# Side-chain recognition between a minibinder and a RimI-like acetylase

The target, a ribosomal protein S18 acetylase RimI-like enzyme: MPIRRAAAEELPLLQDIERAAGEPFRALGMPEIADDDPPSLDLLRTYQLAGRAWVFSGTRTGRPDGYLIWQQVDGGAHIDQVSVHPRAARRGVGRALIEHLQRESGAAALTLTTFAEVPWNAPYYARLGFRTLTGAELTDGLRRIVAEEASAGLDRWARVCMRRTASPAP

The starting design, a 72-residue minibinder: SEDEKEREELAELFRAVFRAMFGLLGYVGPDAEANIEENMKEIAKMSIEEQKEFLERLLKALFEVVNRRRQK

A model of the two together, with the target as the first chain:
Amino acid sequence: MPIRRAAAEELPLLQDIERAAGEPFRALGMPEIADDDPPSLDLLRTYQLAGRAWVFSGTRTGRPDGYLIWQQVDGGAHIDQVSVHPRAARRGVGRALIEHLQRESGAAALTLTTFAEVPWNAPYYARLGFRTLTGAELTDGLRRIVAEEASAGLDRWARVCMRRTASPAP
Amino acid sequence: SEDEKEREELAELFRAVFRAMFGLLGYVGPDAEANIEENMKEIAKMSIEEQKEFLERLLKALFEVVNRRRQK
């Protein structure tokens, strides 16, 4: 299986993935996002220790091509970051990580926040079955996350919170 | 003994830090406690000085989790 928990020694590779995945934002006129530091090794370590940092490794070398970190928010599984290295783009890596999260978390819903108009953000997640939430639909924890992102200046570009509910078993 | 007492105190601190970090990620309950105890088994293999160094790193990580939530 190509998806597994990240090992502690792999965390610098996750930072490399994040840096590489951020670079396309420069071409969209978002250099602040392209230049943003990846999560620190210490922060990644907390997800890793909790078993909530996962990698996709589809190569014979075992080198990660994508990663996902998540937390539980309001009873749902909230994706804090899912990133795919450009070398593995458009090969289903992000979808595989998200599907794995849905299976392993047991959560009734997955949530994330993302840029509304960046083609590999909200439009991509919409194709994966996520729907944009209205303000009235935001639960308390999601509302807090959105407010924190706005105070960090992320709302200079339109952002949305999206949710995908788990389908009932047949 | 003095070493046994210090190890017990460090173990209590480690558990408190793990619970705080995991709790900030919404990871609580029996599975989280089992995860903590697995980590404690690995920590028990360290010398007291190694444990102190690791605890310092965990405390920095906890602080970053708290600050990251405000900065996102």

The site centred on a target helix carrying D42, L43, T46, Y47, L49 and A50, flanked by loop residues S40 and R52. From the binder's first helix, F18, M21, F22 and L25 covered target T46 to A50, and the L25 backbone hydrogen-bonded to target R52 and Q72. Binder Y27 and N35 met the end of the helix near target A50, while binder A61, E64, V65 and R68 lined its beginning.

All structures and outcomes here reflect how a predictive model saw the interface, and none was measured in a laboratory. Each mutant carried replacements in the binder and was compared with the template, the best design up to that point.

## 1. E2→N + R69→K + R70→E

E2→N + R69→K + R70→E was expected to hurt badly. Binder E2 had no stable partner, and both arginines only grazed target E148, yet the mutant could not be placed reliably on the target. A new carboxylate near E148 may have been repelled, but no replacement was tested separately here.

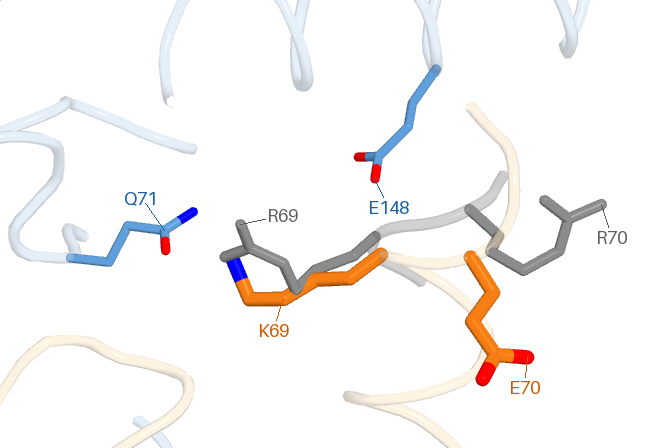
R70→E and R69→K are overlaid on the template's pose near target Q71 and E148, with old side chains gray, new ones orange and target residues blue. The close-ups each come from a single predicted structure, whose polar contacts are dashed; the discussion ignores those that don't recur across predictions.

## 2. L25→Q + R70→N

The pair L25→Q + R70→N was expected to hurt. Binder L25 had rested against target Y47 and Q71, whereas binder R70 was peripheral. The mutant's position was uncertain, plausibly because a polar amide substituted poorly for leucine's hydrocarbon surface.

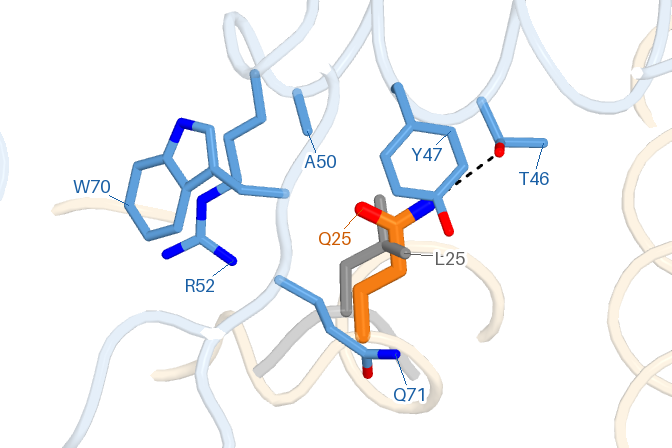
L25→Q is shown among target Y47, R52, W70 and Q71.

## 3. F22→V + Q71→N

F22→V + Q71→N was also predicted to hurt. The binder's F22 ring had covered target L49 and A50, while its Q71 had no lasting contact. No dependable complex emerged, and valine may have been too short to reach that nonpolar patch.

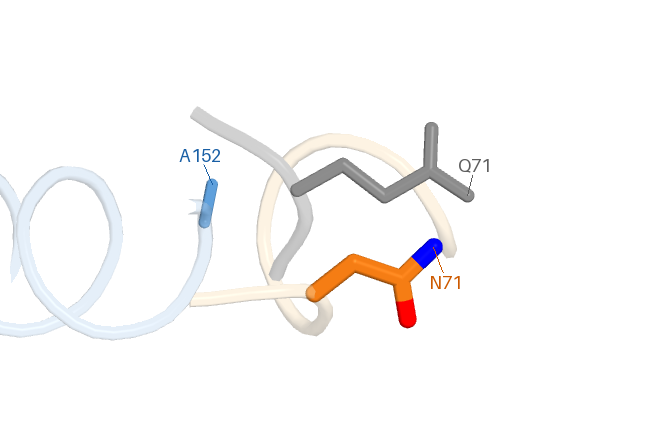
Binder Q71→N is overlaid on the template's pose near target A152.

## 4. E64→N

On its own, E64→N was expected to hurt. Binder E64 had hydrogen-bonded to target S40 while lying close to the like charge of target D42. Asparagine removed that charge but left the binding mode unresolved, suggesting that glutamate's reach or hydrogen bonding outweighed any repulsion.

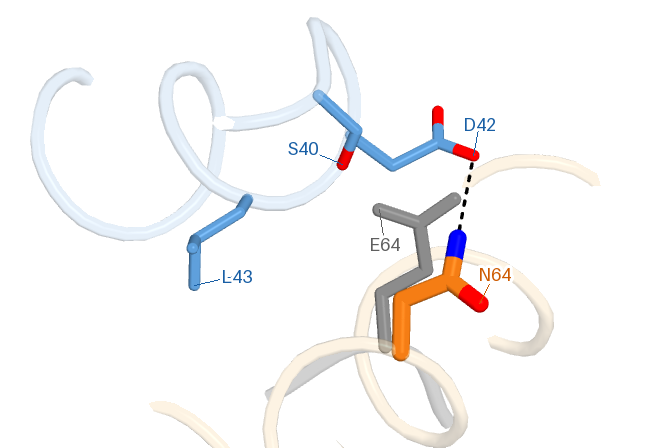
E64→N is shown beside target S40, D42 and L43.

## 5. F22→Y + L25→E + Q71→E

Together, F22→Y + L25→E + Q71→E were expected to hurt severely. Binder F22 and L25 had covered target Y47, L49, A50 and Q71, and the mutant found no convincing placement. Burying a hydroxyl and a carboxylate there would probably be costly, since both must give up water. Binder Q71 had no steady contact to lose.

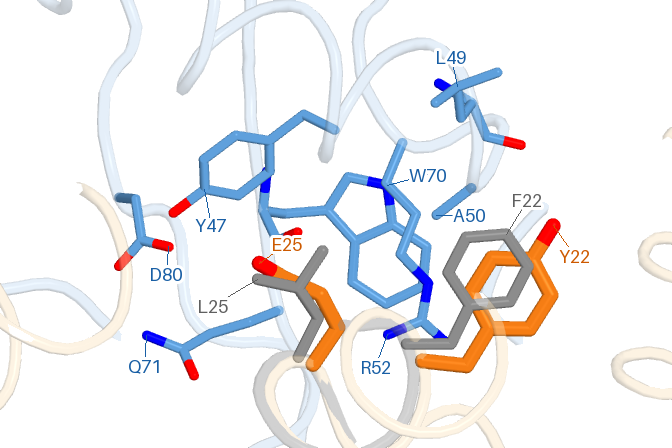
L25→E and F22→Y are overlaid on the template's pose near target Y47, L49, A50 and R52.

## 6. E56→A + E64→V + R69→K

The prediction for E56→A + E64→V + R69→K was that it would hurt. Binder E56 and R69 had engaged the target little or not at all. The mutant's geometry was uncertain, but valine could not reproduce the hydrogen bond from binder E64 to target S40, making that replacement the likeliest cause.

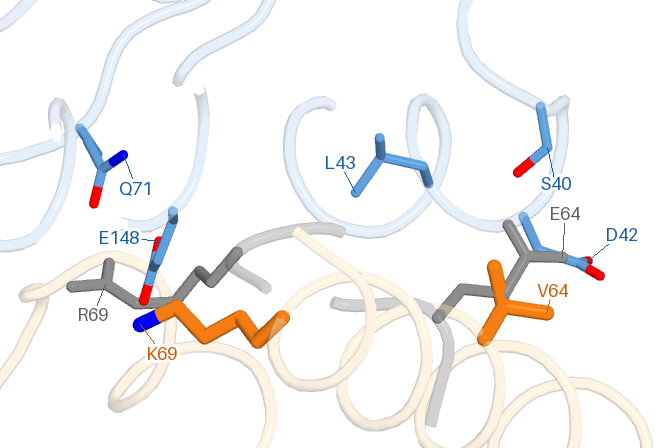
E64→V and R69→K are shown with target S40, D42, L43 and E148.

## 7. K60→N + E64→V + R68→V

K60→N + E64→V + R68→V was expected to hurt greatly. Binder K60 had brushed target D42, binder E64 had bonded to target S40, and binder R68 had lain against target L43. Shortening all three may have loosened this end of the interface, and no reliable arrangement remained.

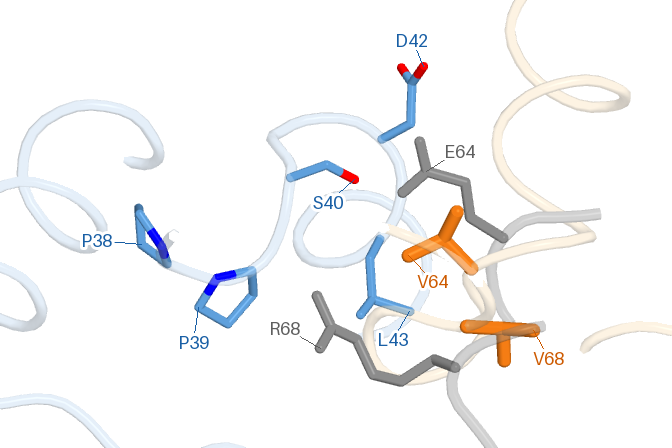
E64→V and R68→V are overlaid on the template's pose near target S40, D42 and L43.

## 8. Y27→D + K72→Y

Y27→D + K72→Y was expected to help, and this mutant replaced the starting design as the template. Binder Y27 had leaned on target A50 and R52. Aspartate kept only the R52 contact but added a salt bridge to it. Binder K72 had skimmed target D80, and tyrosine found no steady partner. The ion pair offered the simplest explanation, although the two replacements were not separated.

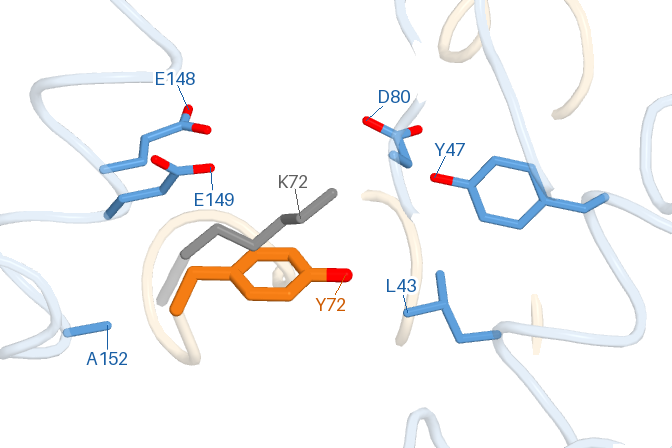
K72→Y is shown with target D80, E148, E149 and A152.

## 9. N35→Q

The single replacement N35→Q was expected to hurt. In this template, binder N35 hydrogen-bonded to the backbone of target A50. Glutamine, one methylene longer, instead bonded to target R5 and rested on A50. The exchange may have been a poor one in this setting, but the contacts alone did not show why.

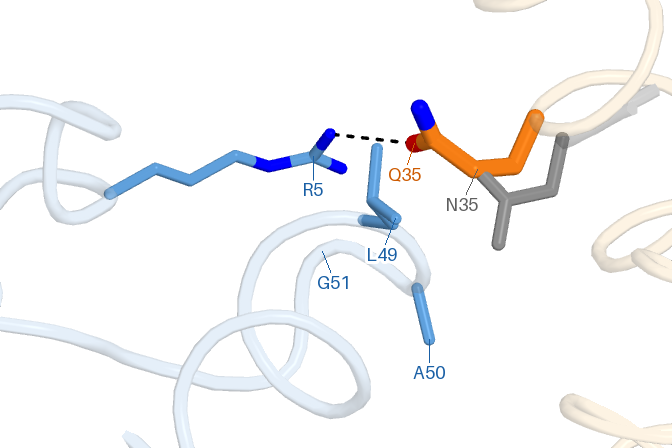
N35→Q is shown beside target R5, L49, A50 and G51.

## 10. N39→I + E64→T + R69→Y

Combining N39→I + E64→T + R69→Y was predicted to hurt badly. Binder N39 had hydrogen-bonded to the target L49 backbone, which an isoleucine side chain cannot do. Threonine may also have fallen short of target S40 and D42, the partners of binder E64. Binder R69 had no regular contact, and the mutant could not be positioned with confidence.

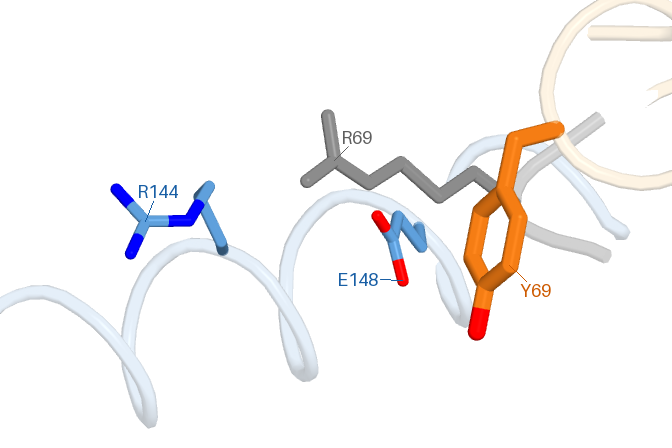
R69→Y is overlaid on the template's pose near target R144 and E148.

## 11. F54→N + K60→R + Y72→M

F54→N + K60→R + Y72→M was expected to hurt a great deal. Of the three binder residues, only F54 had made firm contact, against target R45. Exchanging its ring for a small amide might explain why no clear binding mode survived.

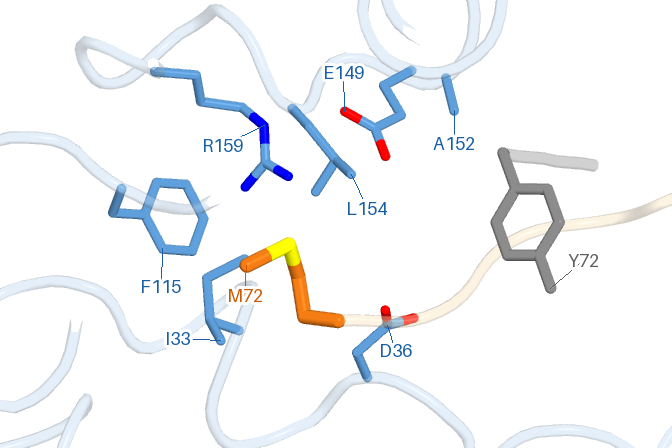
Y72→M is overlaid on the template's pose near target I33, D36, F115 and L154.

## 12. D27→L

D27→L was expected to help and was carried into the template. Leucine gave up the salt bridge to target R52, stayed against that residue and regained contact with target A50. Covering the alanine methyl and arginine's hydrocarbon stem apparently mattered more than pairing charges, which often gains little near water.

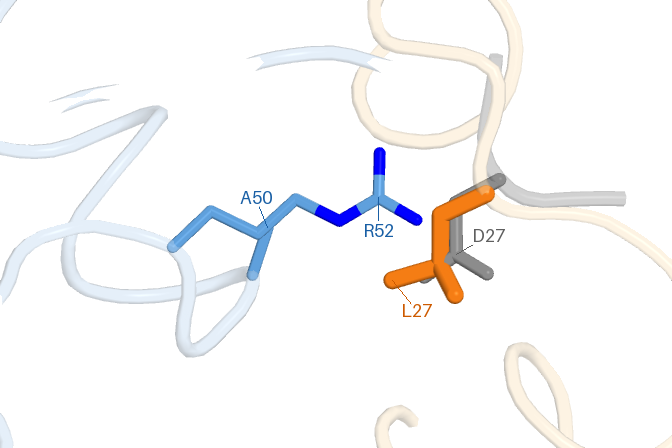
D27→L is shown with target A50 and R52.

## 13. F54→Y

Adding a hydroxyl through F54→Y was expected to hurt. Binder F54 had pressed against target R45, whereas tyrosine only grazed target R45 and L49. Elsewhere, binder N39 lost its hydrogen bond to the target L49 backbone, while binder N35 gained one there and stopped packing against target A50. Binder R68 gained a bond to target Y47. The hydroxyl seemed to have shifted the fit beyond its own neighbourhood.

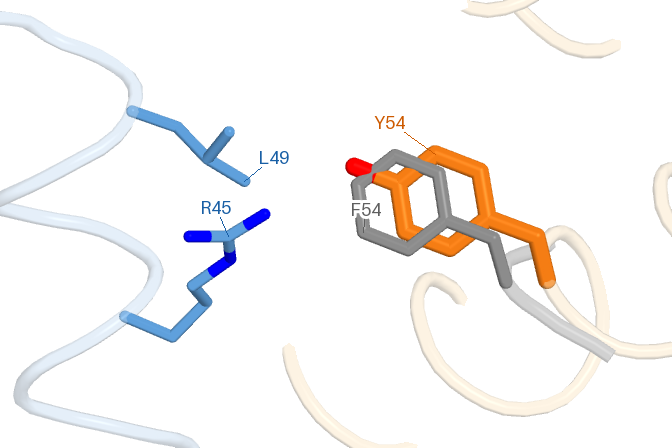
F54→Y is shown beside target R45 and L49.

## 14. N35→Q + K60→R + V65→L

N35→Q + K60→R + V65→L was expected to help greatly, and all three entered the template. Binder L65 spanned target L43 and T46, where the template's valine had reached only T46. Binder Q35 still lay on target A50 but exchanged the hydrogen bond to its backbone for bonds to target R5 and the L49 backbone. Binder R60, like the lysine, scarcely met target D42, and binder R70 lost contact with target E149.

Since N35→Q alone had been unfavourable, the larger leucine was a plausible source of the gain. Glutamine might also have suited its new surroundings better, so the credit remained unassigned.

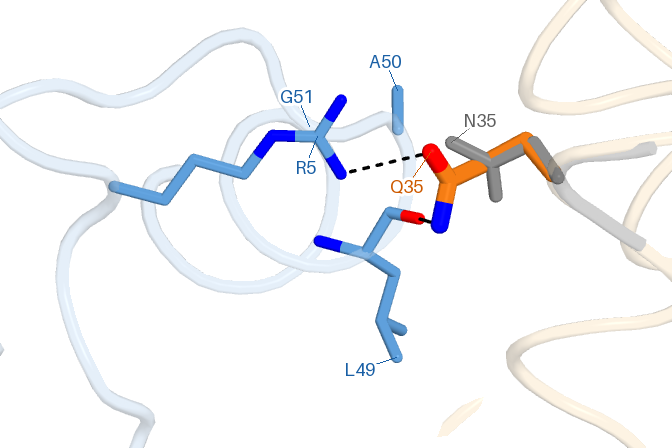
N35→Q is shown among target R5, L49, A50 and G51.

## 15. F54→Y + R57→E

The double replacement F54→Y + R57→E was expected to hurt. Tyrosine again loosened the contact with target R45. Binder E57 approached that arginine, which R57 had not steadily touched, but formed no salt bridge. Added contact between binder M21 and target L49 apparently did not compensate.

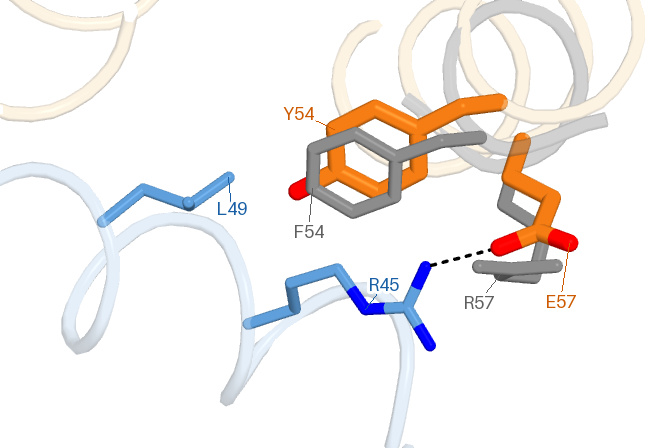
F54→Y and R57→E are shown with target R45 and L49.

## 16. F54→Y + R57→E + E64→V

F54→Y + R57→E + E64→V was expected to hurt severely. This mutant differed from the previous one only at binder position 64 and had no trustworthy placement, which implicated valine in the extra loss. In this template E64 lay against target D42 and L43 without the S40 hydrogen bond. Its length, or a better fit to a helix than valine's, may therefore have mattered.

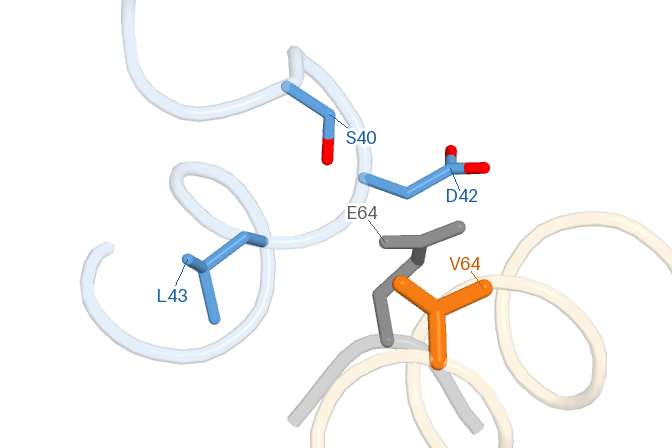
E64→V is overlaid on the template's pose near target S40, D42 and L43.

## 17. R69→K

R69→K was expected to make little difference, and the template was retained. Lysine lost the arginine's contact with target A152, suggesting that this contact contributed little.

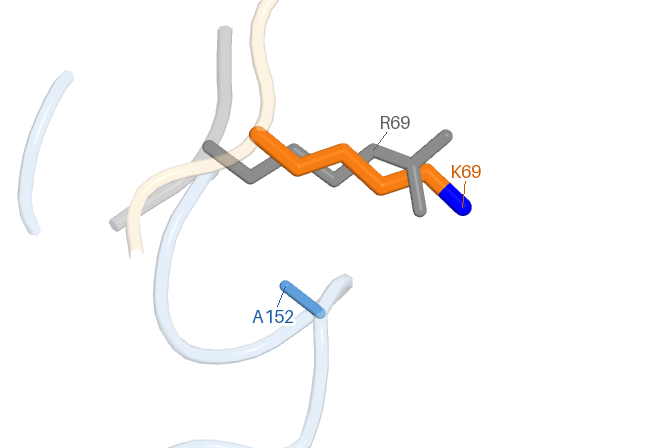
R69→K is shown near target A152.

## The resulting design

The best design was mutant 14, which carried Y27→L + N35→Q + K60→R + V65→L + K72→Y relative to the start. It was predicted to be far better than the starting design, with a confidently modelled interface.

Its sequence: SEDEKEREELAELFRAVFRAMFGLLGLVGPDAEAQIEENMKEIAKMSIEEQKEFLERLLRALFELVNRRRQY

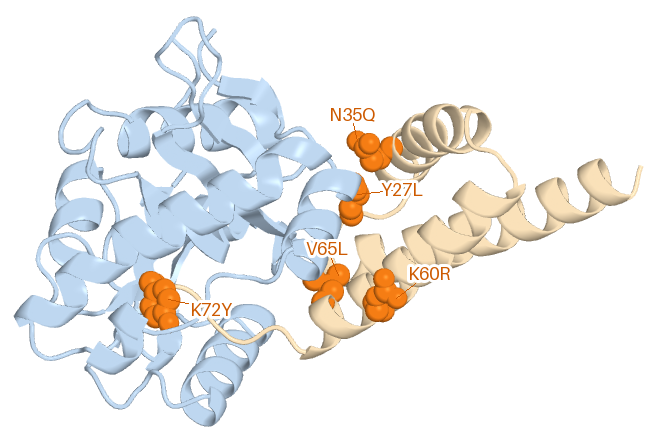
The whole final complex is shown with the target pale blue, the binder pale orange and side chains that differ from the start as orange spheres.

## What the predictions favoured

The predictions favoured nonpolar cover along the target helix from L43 to A50, supplied by binder F18, M21, F22, L25, L27 and L65. Leucine was preferred to aspartate at binder position 27, even beside target R52, and phenylalanine to tyrosine at position 54, against target R45. Every mutant that gave up glutamate at binder position 64 fared worse, despite the nearby target D42.

Polar contacts bordered this core. Binder Q35 and N39 bonded to the target L49 backbone, binder Q35 and E38 engaged target R5, and binder R68 bonded to target Y47 and Q71. Binder Y72 finally settled among target I33, D36, F115 and L154, hydrogen-bonding to D36, although its contribution was never isolated.

The clearest replacements to avoid were shorter side chains at binder position 64 and tyrosine at 54. On the weaker evidence of combined replacements, the predictions also disfavoured smaller or more polar residues at 22, 25 and 54, where hydrocarbon surface appeared to suit the target best.